The starting design is a nanobody (VHH) modelled against a heavy-metal-associated domain-containing protein from Micromonosporaceae, possibly one domain of it. Its CDR3 lies along a target strand and against the neighboring helix. Every structure here is predicted, and every outcome comes from scoring those interfaces rather than from measurement.

Target: MSVASRYTASGMTCEHCVRAVSGAISSLAGVESVVVDLASGRVDVRSQAPLERSEVERVMQDAGYEVRADAGREVRV

Starting nanobody: QVQLVESGGGLVQAGGSLRLSCAASGSTEIFDSMGWYRQAPGKQRELVAVITSGGSTEYADSVEGRSTISSDNAKNTVYLQLSSLKPEDTAVYYCNAIYESRDGRFLLEAYWGQGTQVTVSS

Backbone model:
């Protein structure tokens, strides 16, 4: 059973950005896929287990992208 | 769901060559782009090479002139030929694939393989 997480990131403008963000997130254990909506900056992550939000924020910040807080964030499976 | 299966890694002598393969399954659409990244112990994952379905390529400076990325779009498979290998090329090599949604929004779905070990001995 996989877990879905949603984040919003600023500064993503191109496919190169998608590879950078998804690569950073995929460095975390158990990440299966990352879907990015470039128009909104939405990042949907599917993983084997819930991800620590602080770890996701850290790897994205290290990659140069700021993560915004999402009110009402839900786990979707 | 798209699954990426890497192969071709292993132990090789410095100066040698390897050909890595990455096959994408589980999708009826051609990838938008596919590529190879690598991660050595204690380092961040870094780009090696990327190819689009249209054949455009990009290479990291560290492997330019020593690598060739190619694709077989009919098989949804991408190959990375590495030559003149050096011990610093030792890393886990990860395949990446990006697919673009056709639903009128620009949605990109990224998939990553589990990695294949390349070890270059002196």
């Amino acid at each position: 059973m996989s877990v879905a997480s949603r984040y919003t990131a600023s500064g993503m403008t191109c496919e190169h950005c998608v590879r950078a963000v998804s690569g950073a997130i995929s460095s975390l254990a158990g990440v299966e896929s990352v879907v990015v909506d470039l128009a909104s900056g939405r990042v949907d992550v599917r993983s084997q287990a819930p991800l620590e939000r602080s770890e996701v924020e850290r790897v994205m910040q290290d990659a140069g992208y700021e993560v915004r807080a999402d009110a009402g964030r839900e786990v979707r499976v | 769901q798209v699954q990426l299966v890497e192969s071709g890694g292993g132990l090789v002598q410095a100066g040698g060559s390897l050909r890595l393969s990455c096959a994408a399954s589980g999708s009826t659409e051609i990838f938008d782009s596919m590529g190879w990244y690598r991660q050595a112990p204690g380092k961040q994952r870094e780009l090696v090479a990327v190819i689009t379905s249209g054949g455009s390529t990009e290479y990291a400076d560290s492997v330019e002139g020593r690598s060739t990325i190619s694709s077989d779009n009919a098989k949804n498979t991408v190959y990375l030929q590495l030559s003149s290998l050096k011990p610093e090329d030792t890393a886990v090599y990860y395949c990446n694939a990006i697919y673009e949604s056709r639903d009128g929004r620009f949605l990109l779905e990224a998939y990553w393989g589990q990695g294949t070990q390349v070890t270059v001995s002196s």

Numbering is sequential along each chain, and all mutations are in the binder. The backbones of binder Phe106, Leu108 and Ala110 hydrogen bond to those of target Leu38, Val36 and Val34, respectively. Binder Ser33, Tyr37, Val50, Ile98 and Trp112 meet the helix, which carries target Glu15, Arg19 and Ser22.

## Round 1: positions 106 and 110

The mutations p.Phe106Trp and p.Ala110Leu enlarge the residues paired with target Leu38 and Val34. The variant is inferior by the score and has no reliable placement. Extra bulk may disturb the backbone pairing, though either change could be responsible.

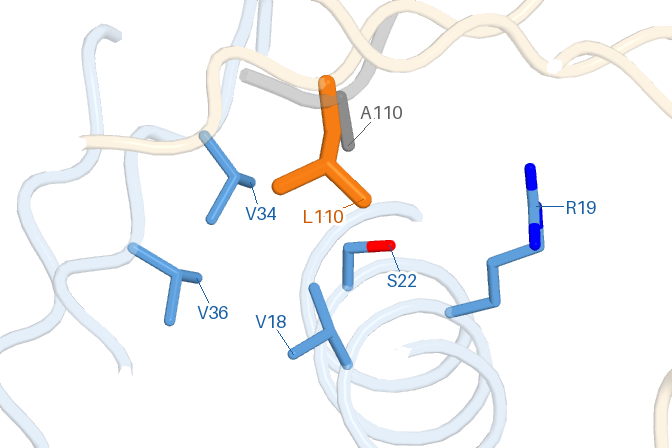
The p.Ala110Leu site near target Val18, Ser22 and Val34, with the old side chain gray, the new one orange and target residues blue. In every panel, a dashed line is a polar contact in that particular model; some don't hold up in repeat predictions, and the text doesn't count them.

## Round 2: positions 33 and 96

Here p.Ser33Thr replaces a hydrogen-bonding partner of target Glu15 and Arg19, while p.Asn96Trp replaces a residue that only grazes target Arg19 and Ser22. The calculation disfavors the pair, leaving the binding mode uncertain. Tryptophan may crowd the helix.

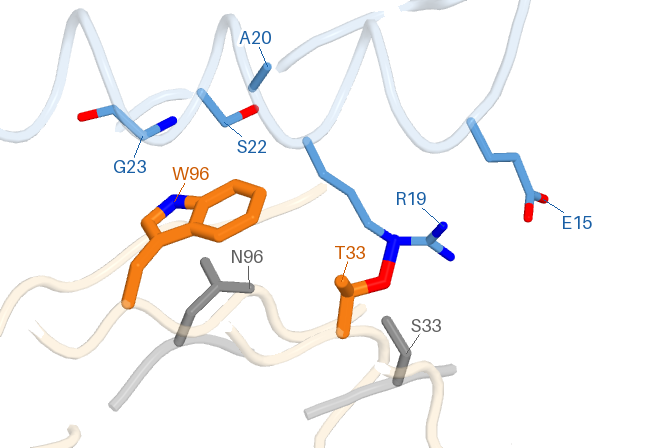
Mutations p.Ser33Thr and p.Asn96Trp beside target Glu15, Arg19 and Ser22.

## Round 3: positions 108 and 110

With p.Leu108Ala and p.Ala110Tyr, a side chain resting on target Glu15, Val18 and Leu38 shrinks, and the residue paired with target Val34 grows. This is predicted to be advantageous and becomes the current lead.

Both backbone pairings survive, Tyr110 rests on target Ser22, and the nanobody shifts. Binder Arg102 gains a salt bridge to target Glu15, although it also nears the like-charged Arg19, and binder Phe106 reaches Glu15 too. Binder Ser33 loses its hydrogen bonds, but binder Asp32 escapes Glu15's negative charge. Redistributing bulk plausibly lets the loop settle better.

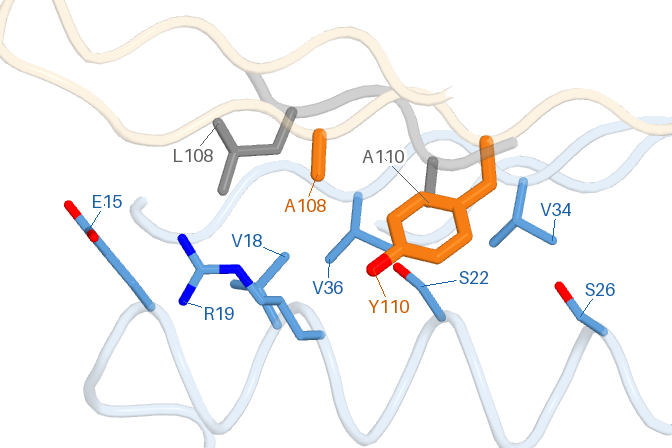
Mutations p.Leu108Ala and p.Ala110Tyr with target Val18, Ser22, Val34 and Val36.

## Round 4: positions 105 and 111

Next, p.Arg105Thr removes an arginine that forms a salt bridge with target Asp37 and touches Ala39, and p.Tyr111Arg removes a ring lying on target Ser33. The result is far inferior by the score, with no dependable pose. Contacts at both ends of the paired segment may have weakened together.

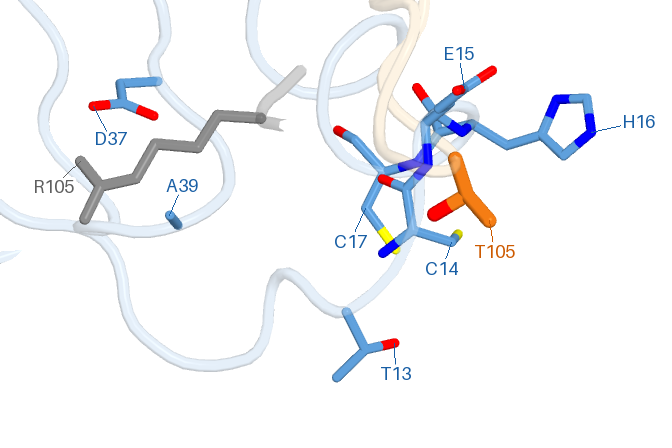
The p.Arg105Thr site, overlaid on the lead's pose, near target Asp37 and Ala39.

## Round 5: positions 54 and 107

This round combines p.Gly54Asp, at a CDR2 position without steady target contact, and p.Leu107Thr, where leucine covers target Val35 and Asp37. The calculation favors it, so both carry forward. Asp54 still makes no lasting contact, and Thr107 touches only Asp37. Threonine is polar and strand-friendly, which may suit that spot, but its contribution is not isolated.

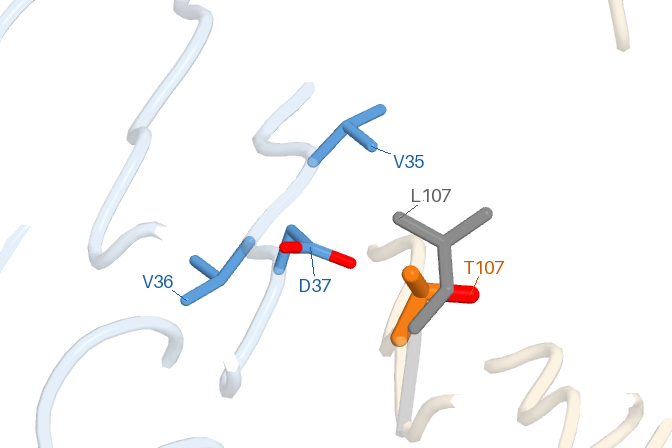
Mutation p.Leu107Thr opposite target Val35, Val36 and Asp37.

## Round 6: positions 102 and 106

The pair p.Arg102Asn and p.Phe106Trp alters the salt bridge to target Glu15 and the ring packed against target Glu15, Val18 and Leu38. It is predicted to be severely damaging.

Asn102 has no steady partner, and Trp106 keeps its other contacts but leaves Val18. New contacts from binder Val2 to target Arg46 and binder Tyr110 to target Arg19 apparently cannot offset the lost charge pairing and packing.

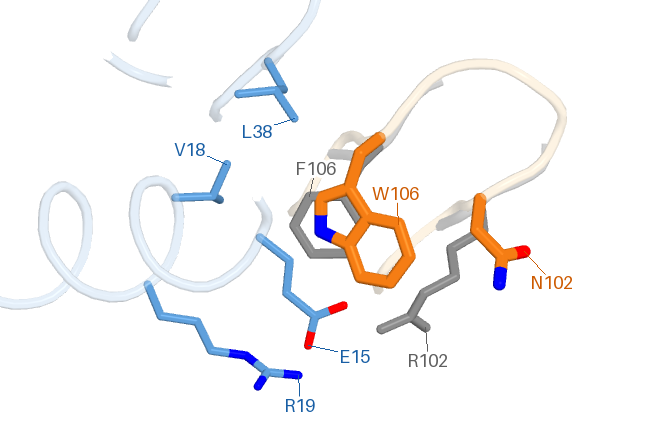
Mutations p.Phe106Trp and p.Arg102Asn with target Glu15, Val18, Arg19 and Leu38.

## Round 7: positions 100 and 106

Binder Glu100 forms a salt bridge with target Arg19, and Phe106 covers the patch around target Val18. Applying p.Glu100Thr and p.Phe106Ser is strongly disfavored by the calculation. No convincing pose remains, probably because neither small polar residue can supply the charge or nonpolar surface it replaces.

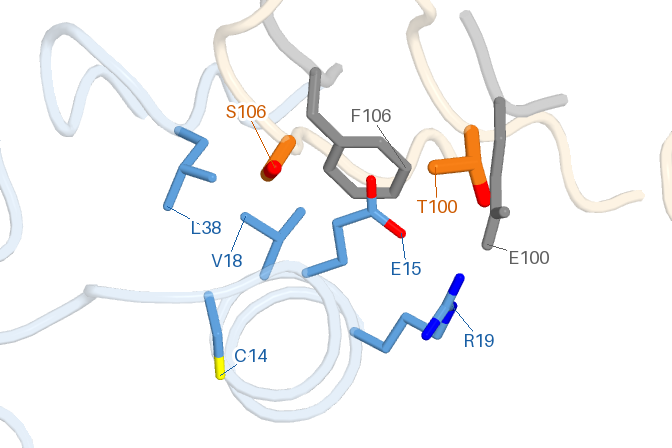
Mutations p.Phe106Ser and p.Glu100Thr, overlaid on the lead's pose, near target Val18, Arg19 and Leu38.

## Round 8: positions 100, 105 and 110

Together, p.Glu100Pro, p.Arg105Ser and p.Tyr110Phe remove the salt bridges to target Arg19 and Asp37, plus the hydroxyl of the ring on target Ser22. By the score, the variant is far inferior, and its placement is unresolved. Losing both charge pairs is a plausible cause, and proline may also distort the loop.

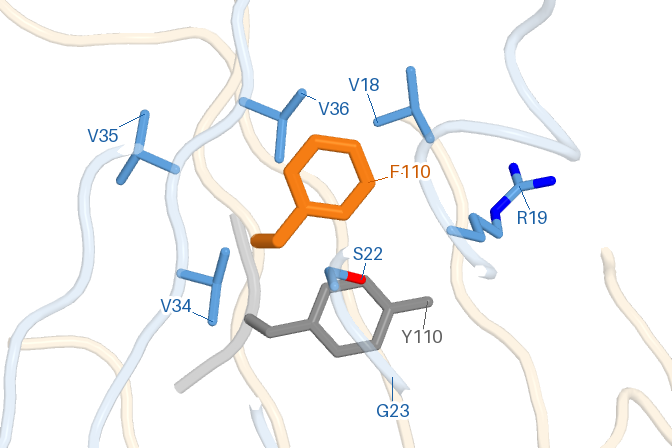
The p.Tyr110Phe site near target Arg19, Ser22 and Val34.

## Round 9: positions 108 and 109

Ala108 pairs with the backbone of target Val36, and Glu109 lies on target Val35. Introducing p.Ala108Trp and p.Glu109Trp is predicted to be highly damaging. The model finds no trustworthy arrangement, perhaps because consecutive tryptophans keep the strands from closing together.

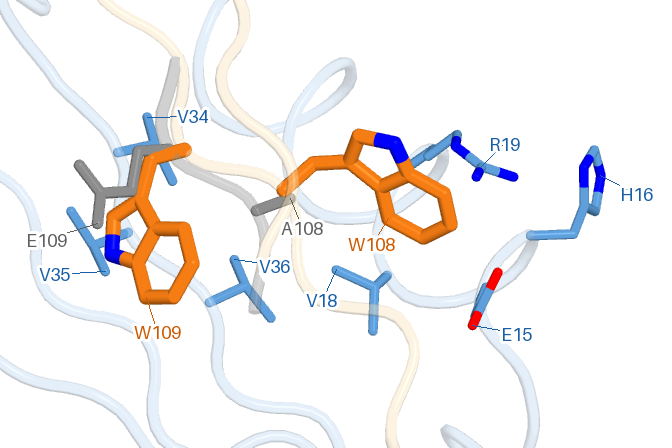
Mutations p.Ala108Trp and p.Glu109Trp, overlaid on the lead's pose, beside target Val18, Val35 and Val36.

## Round 10: positions 105, 108 and 110

The mutations p.Arg105Asn, p.Ala108Val and p.Tyr110Thr replace the salt bridge to target Asp37, the alanine opposite target Val36 and the ring on target Ser22. This variant is far superior by the score and takes over as the current lead.

Asn105 hydrogen bonds to target Asp37 and the Ala39 backbone, Val108 packs against target Val18, and Thr110 hydrogen bonds to Ser22. The backbone pairing holds, and binder Val2 gains a backbone hydrogen bond to target Arg46. Valine and threonine are compact, beta-branched residues that favor strands, so they probably fit well here, though the credit belongs to all three mutations jointly.

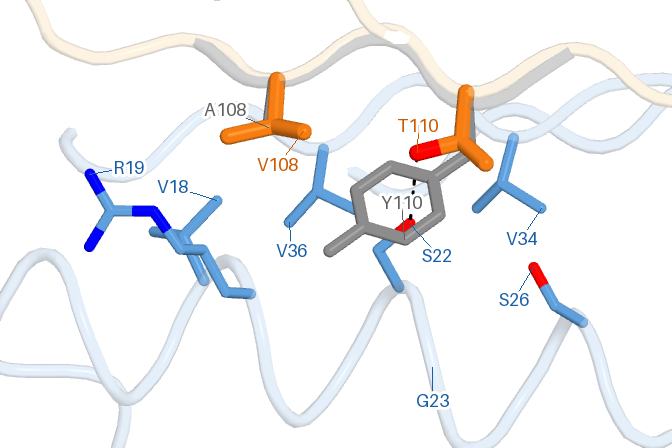
Mutations p.Tyr110Thr and p.Ala108Val with target Val18, Ser22, Val34 and Val36.

## Round 11: positions 106 and 109

Now p.Phe106Gly strips the ring from target Glu15, Val18 and Leu38, while p.Glu109Leu changes the side chain on target Val35. The calculation heavily disfavors this and yields no credible pose. Glycine likely leaves the patch bare and loosens the loop, which obscures leucine's own effect.

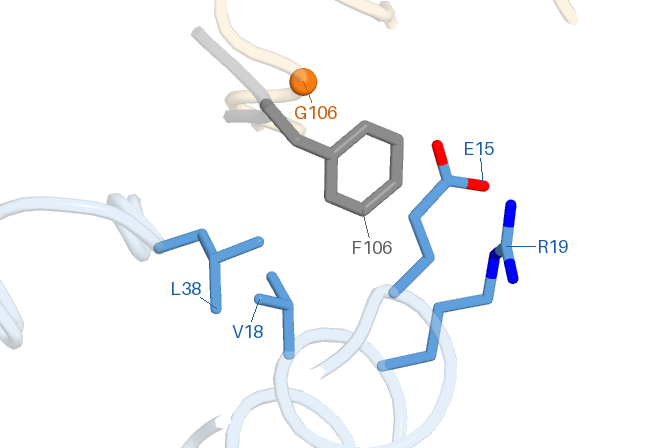
The p.Phe106Gly site, overlaid on the lead's pose, with target Glu15, Val18 and Leu38.

## Round 12: positions 105 and 111

With p.Asn105Asp and p.Tyr111Ser, the amide bonded to target Asp37 and Ala39 becomes an acid, and the ring on target Ser33 goes. The prediction is of major damage, with no settled binding mode. Aspartate lacks asparagine's donor group and could repel Asp37, while serine offers little packing surface.

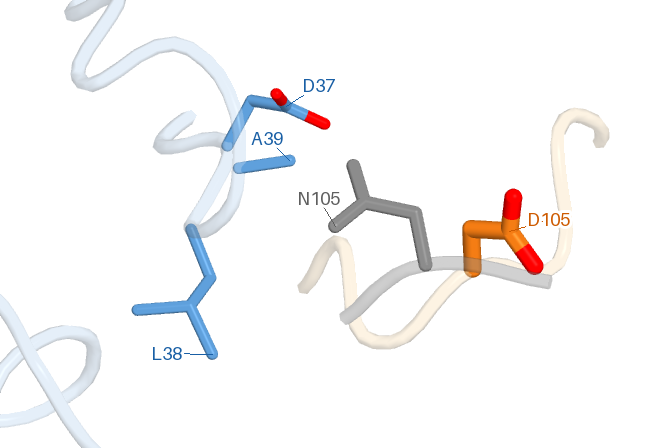
Mutation p.Asn105Asp, overlaid on the lead's pose, beside target Asp37, Leu38 and Ala39.

## Round 13: positions 107 and 109

In the current lead, Thr107 hydrogen bonds to target Asp37 and Glu109 rests on target Val35. The variant with p.Thr107Asn and p.Glu109Ile is inferior by the score. Ile109 retains the Val35 contact, but Asn107 merely touches Asp37, and binder Gln1 leaves target Arg46. The missing hydrogen bond may explain the decline.

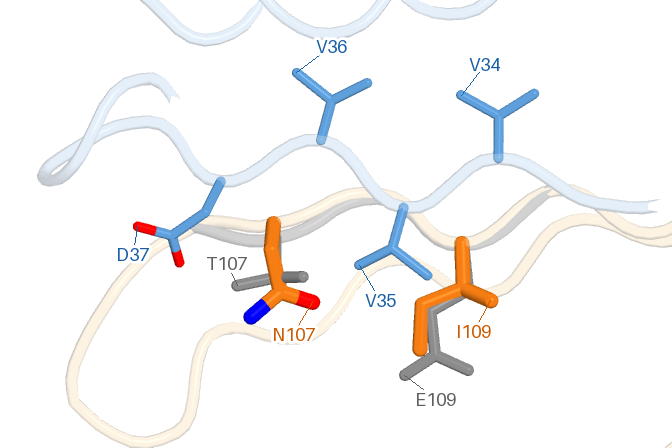
Mutations p.Thr107Asn and p.Glu109Ile opposite target Val35 and Asp37.

## Round 14: positions 106 and 108

Both p.Phe106Tyr and p.Val108Tyr alter side chains packed on target Val18. They are strongly disfavored by the calculation.

Tyr108 covers target Glu15, Val18 and Leu38 and hydrogen bonds to Glu15, while Tyr106 keeps only Leu38. The nanobody shifts, gaining contacts through its Ile98 and Thr110 but losing its hold on target Arg46 and the salt bridge from Glu100 to target Arg19. The larger residue at 108 seems to displace its neighbor's ring.

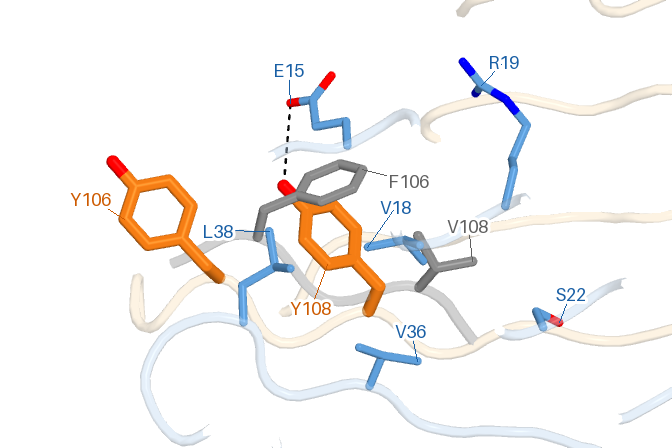
Mutations p.Val108Tyr and p.Phe106Tyr with target Glu15, Val18 and Leu38.

## Round 15: positions 100, 105 and 111

Here p.Glu100Gln, p.Asn105Arg and p.Tyr111Glu change the partners of target Arg19, Asp37 and Ser33, respectively. The combination is predicted to be very damaging and cannot be placed with confidence. Earlier leads accommodate Arg105, so suspicion falls more on neutralizing Glu100 or losing Tyr111.

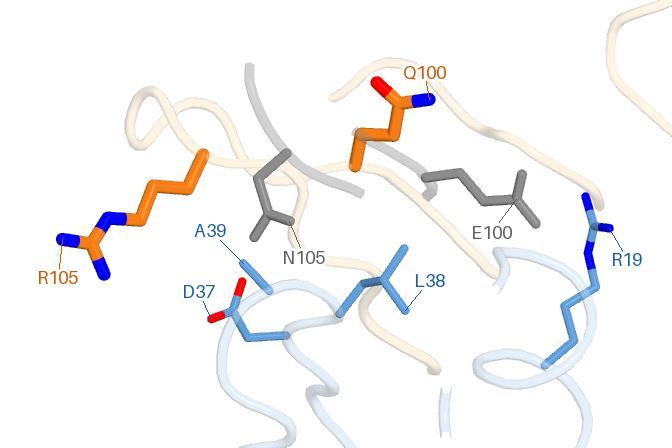
Mutations p.Asn105Arg and p.Glu100Gln near target Arg19, Asp37 and Ala39.

## Round 16: positions 106 and 107

The mutations p.Phe106Asn and p.Thr107Asn replace the ring over target Val18 and Leu38 and the hydroxyl bonded to target Asp37. The score rates this far inferior, and no clear pose emerges. Since Asn107 permits a pose in round 13, losing the ring is the likelier main cause.

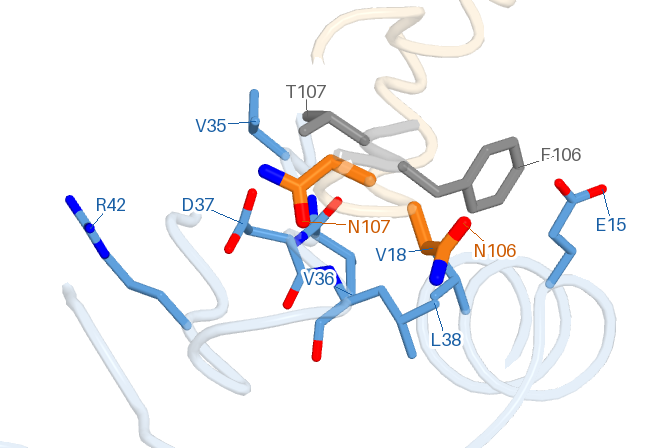
Mutations p.Phe106Asn and p.Thr107Asn, overlaid on the lead's pose, with target Val18, Asp37 and Leu38.

## Round 17: positions 106 and 108

Pairing p.Phe106Arg with p.Val108Tyr again changes two residues that contact target Val18. The calculation disfavors it by a wide margin. Arg106 holds only target Leu38, Tyr108 takes over the patch, and the nanobody shifts with the same gains and losses elsewhere as in round 14. That repetition points toward the shared tyrosine.

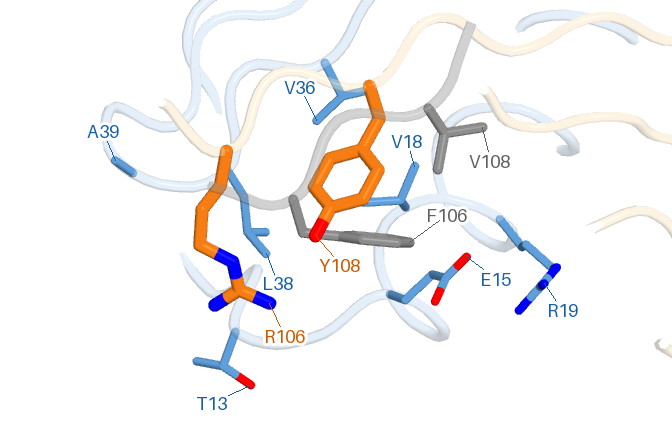
Mutations p.Val108Tyr and p.Phe106Arg with target Glu15, Val18 and Leu38.

## What the predictions favor

The best design comes from round 10. It is far superior to the start by the score, with a confidently predicted interface, and carries p.Gly54Asp, p.Arg105Asn, p.Leu107Thr, p.Leu108Val and p.Ala110Thr.

Final nanobody: QVQLVESGGGLVQAGGSLRLSCAASGSTEIFDSMGWYRQAPGKQRELVAVITSDGSTEYADSVEGRSTISSDNAKNTVYLQLSSLKPEDTAVYYCNAIYESRDGNFTVETYWGQGTQVTVSS

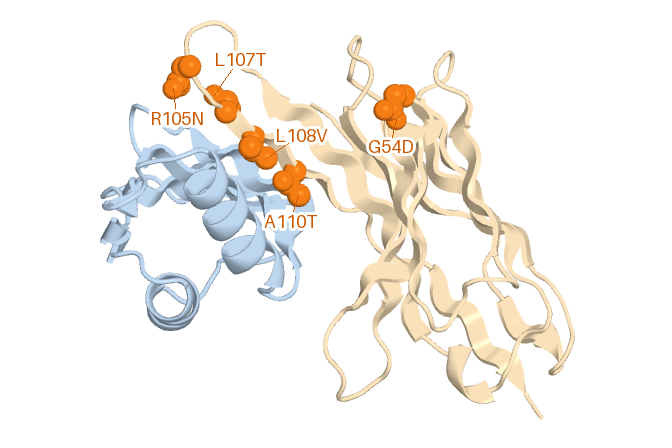
The final complex, with the target pale blue, the binder pale orange and side chains that differ from the start as orange spheres.

The predictions favor a binder that extends the target's sheet, pairing its positions 106, 108, 110 and 112 with the backbones of target Leu38, Val36, Val34 and Glu32. Phenylalanine at 106 and a compact valine at 108 cover the nonpolar patch at target Val18. Every variant replacing Phe106 fares worse, though each carries another mutation too.

Around that core, small hydrogen-bonding side chains are preferred: binder Asn105 and Thr107 for target Asp37, and binder Thr110 for target Ser22. The helix calls for complementary charges, with binder Glu100 facing target Arg19 and binder Arg102 facing target Glu15. Binder Glu109, Tyr111 and Trp112 supply packing on target Val35, Ser33 and Ser26.

The combinations tested argue against aromatic bulk at binder position 108, an acid beside target Asp37, losing the rings at binder positions 106 and 111, and giving up either salt bridge to the helix.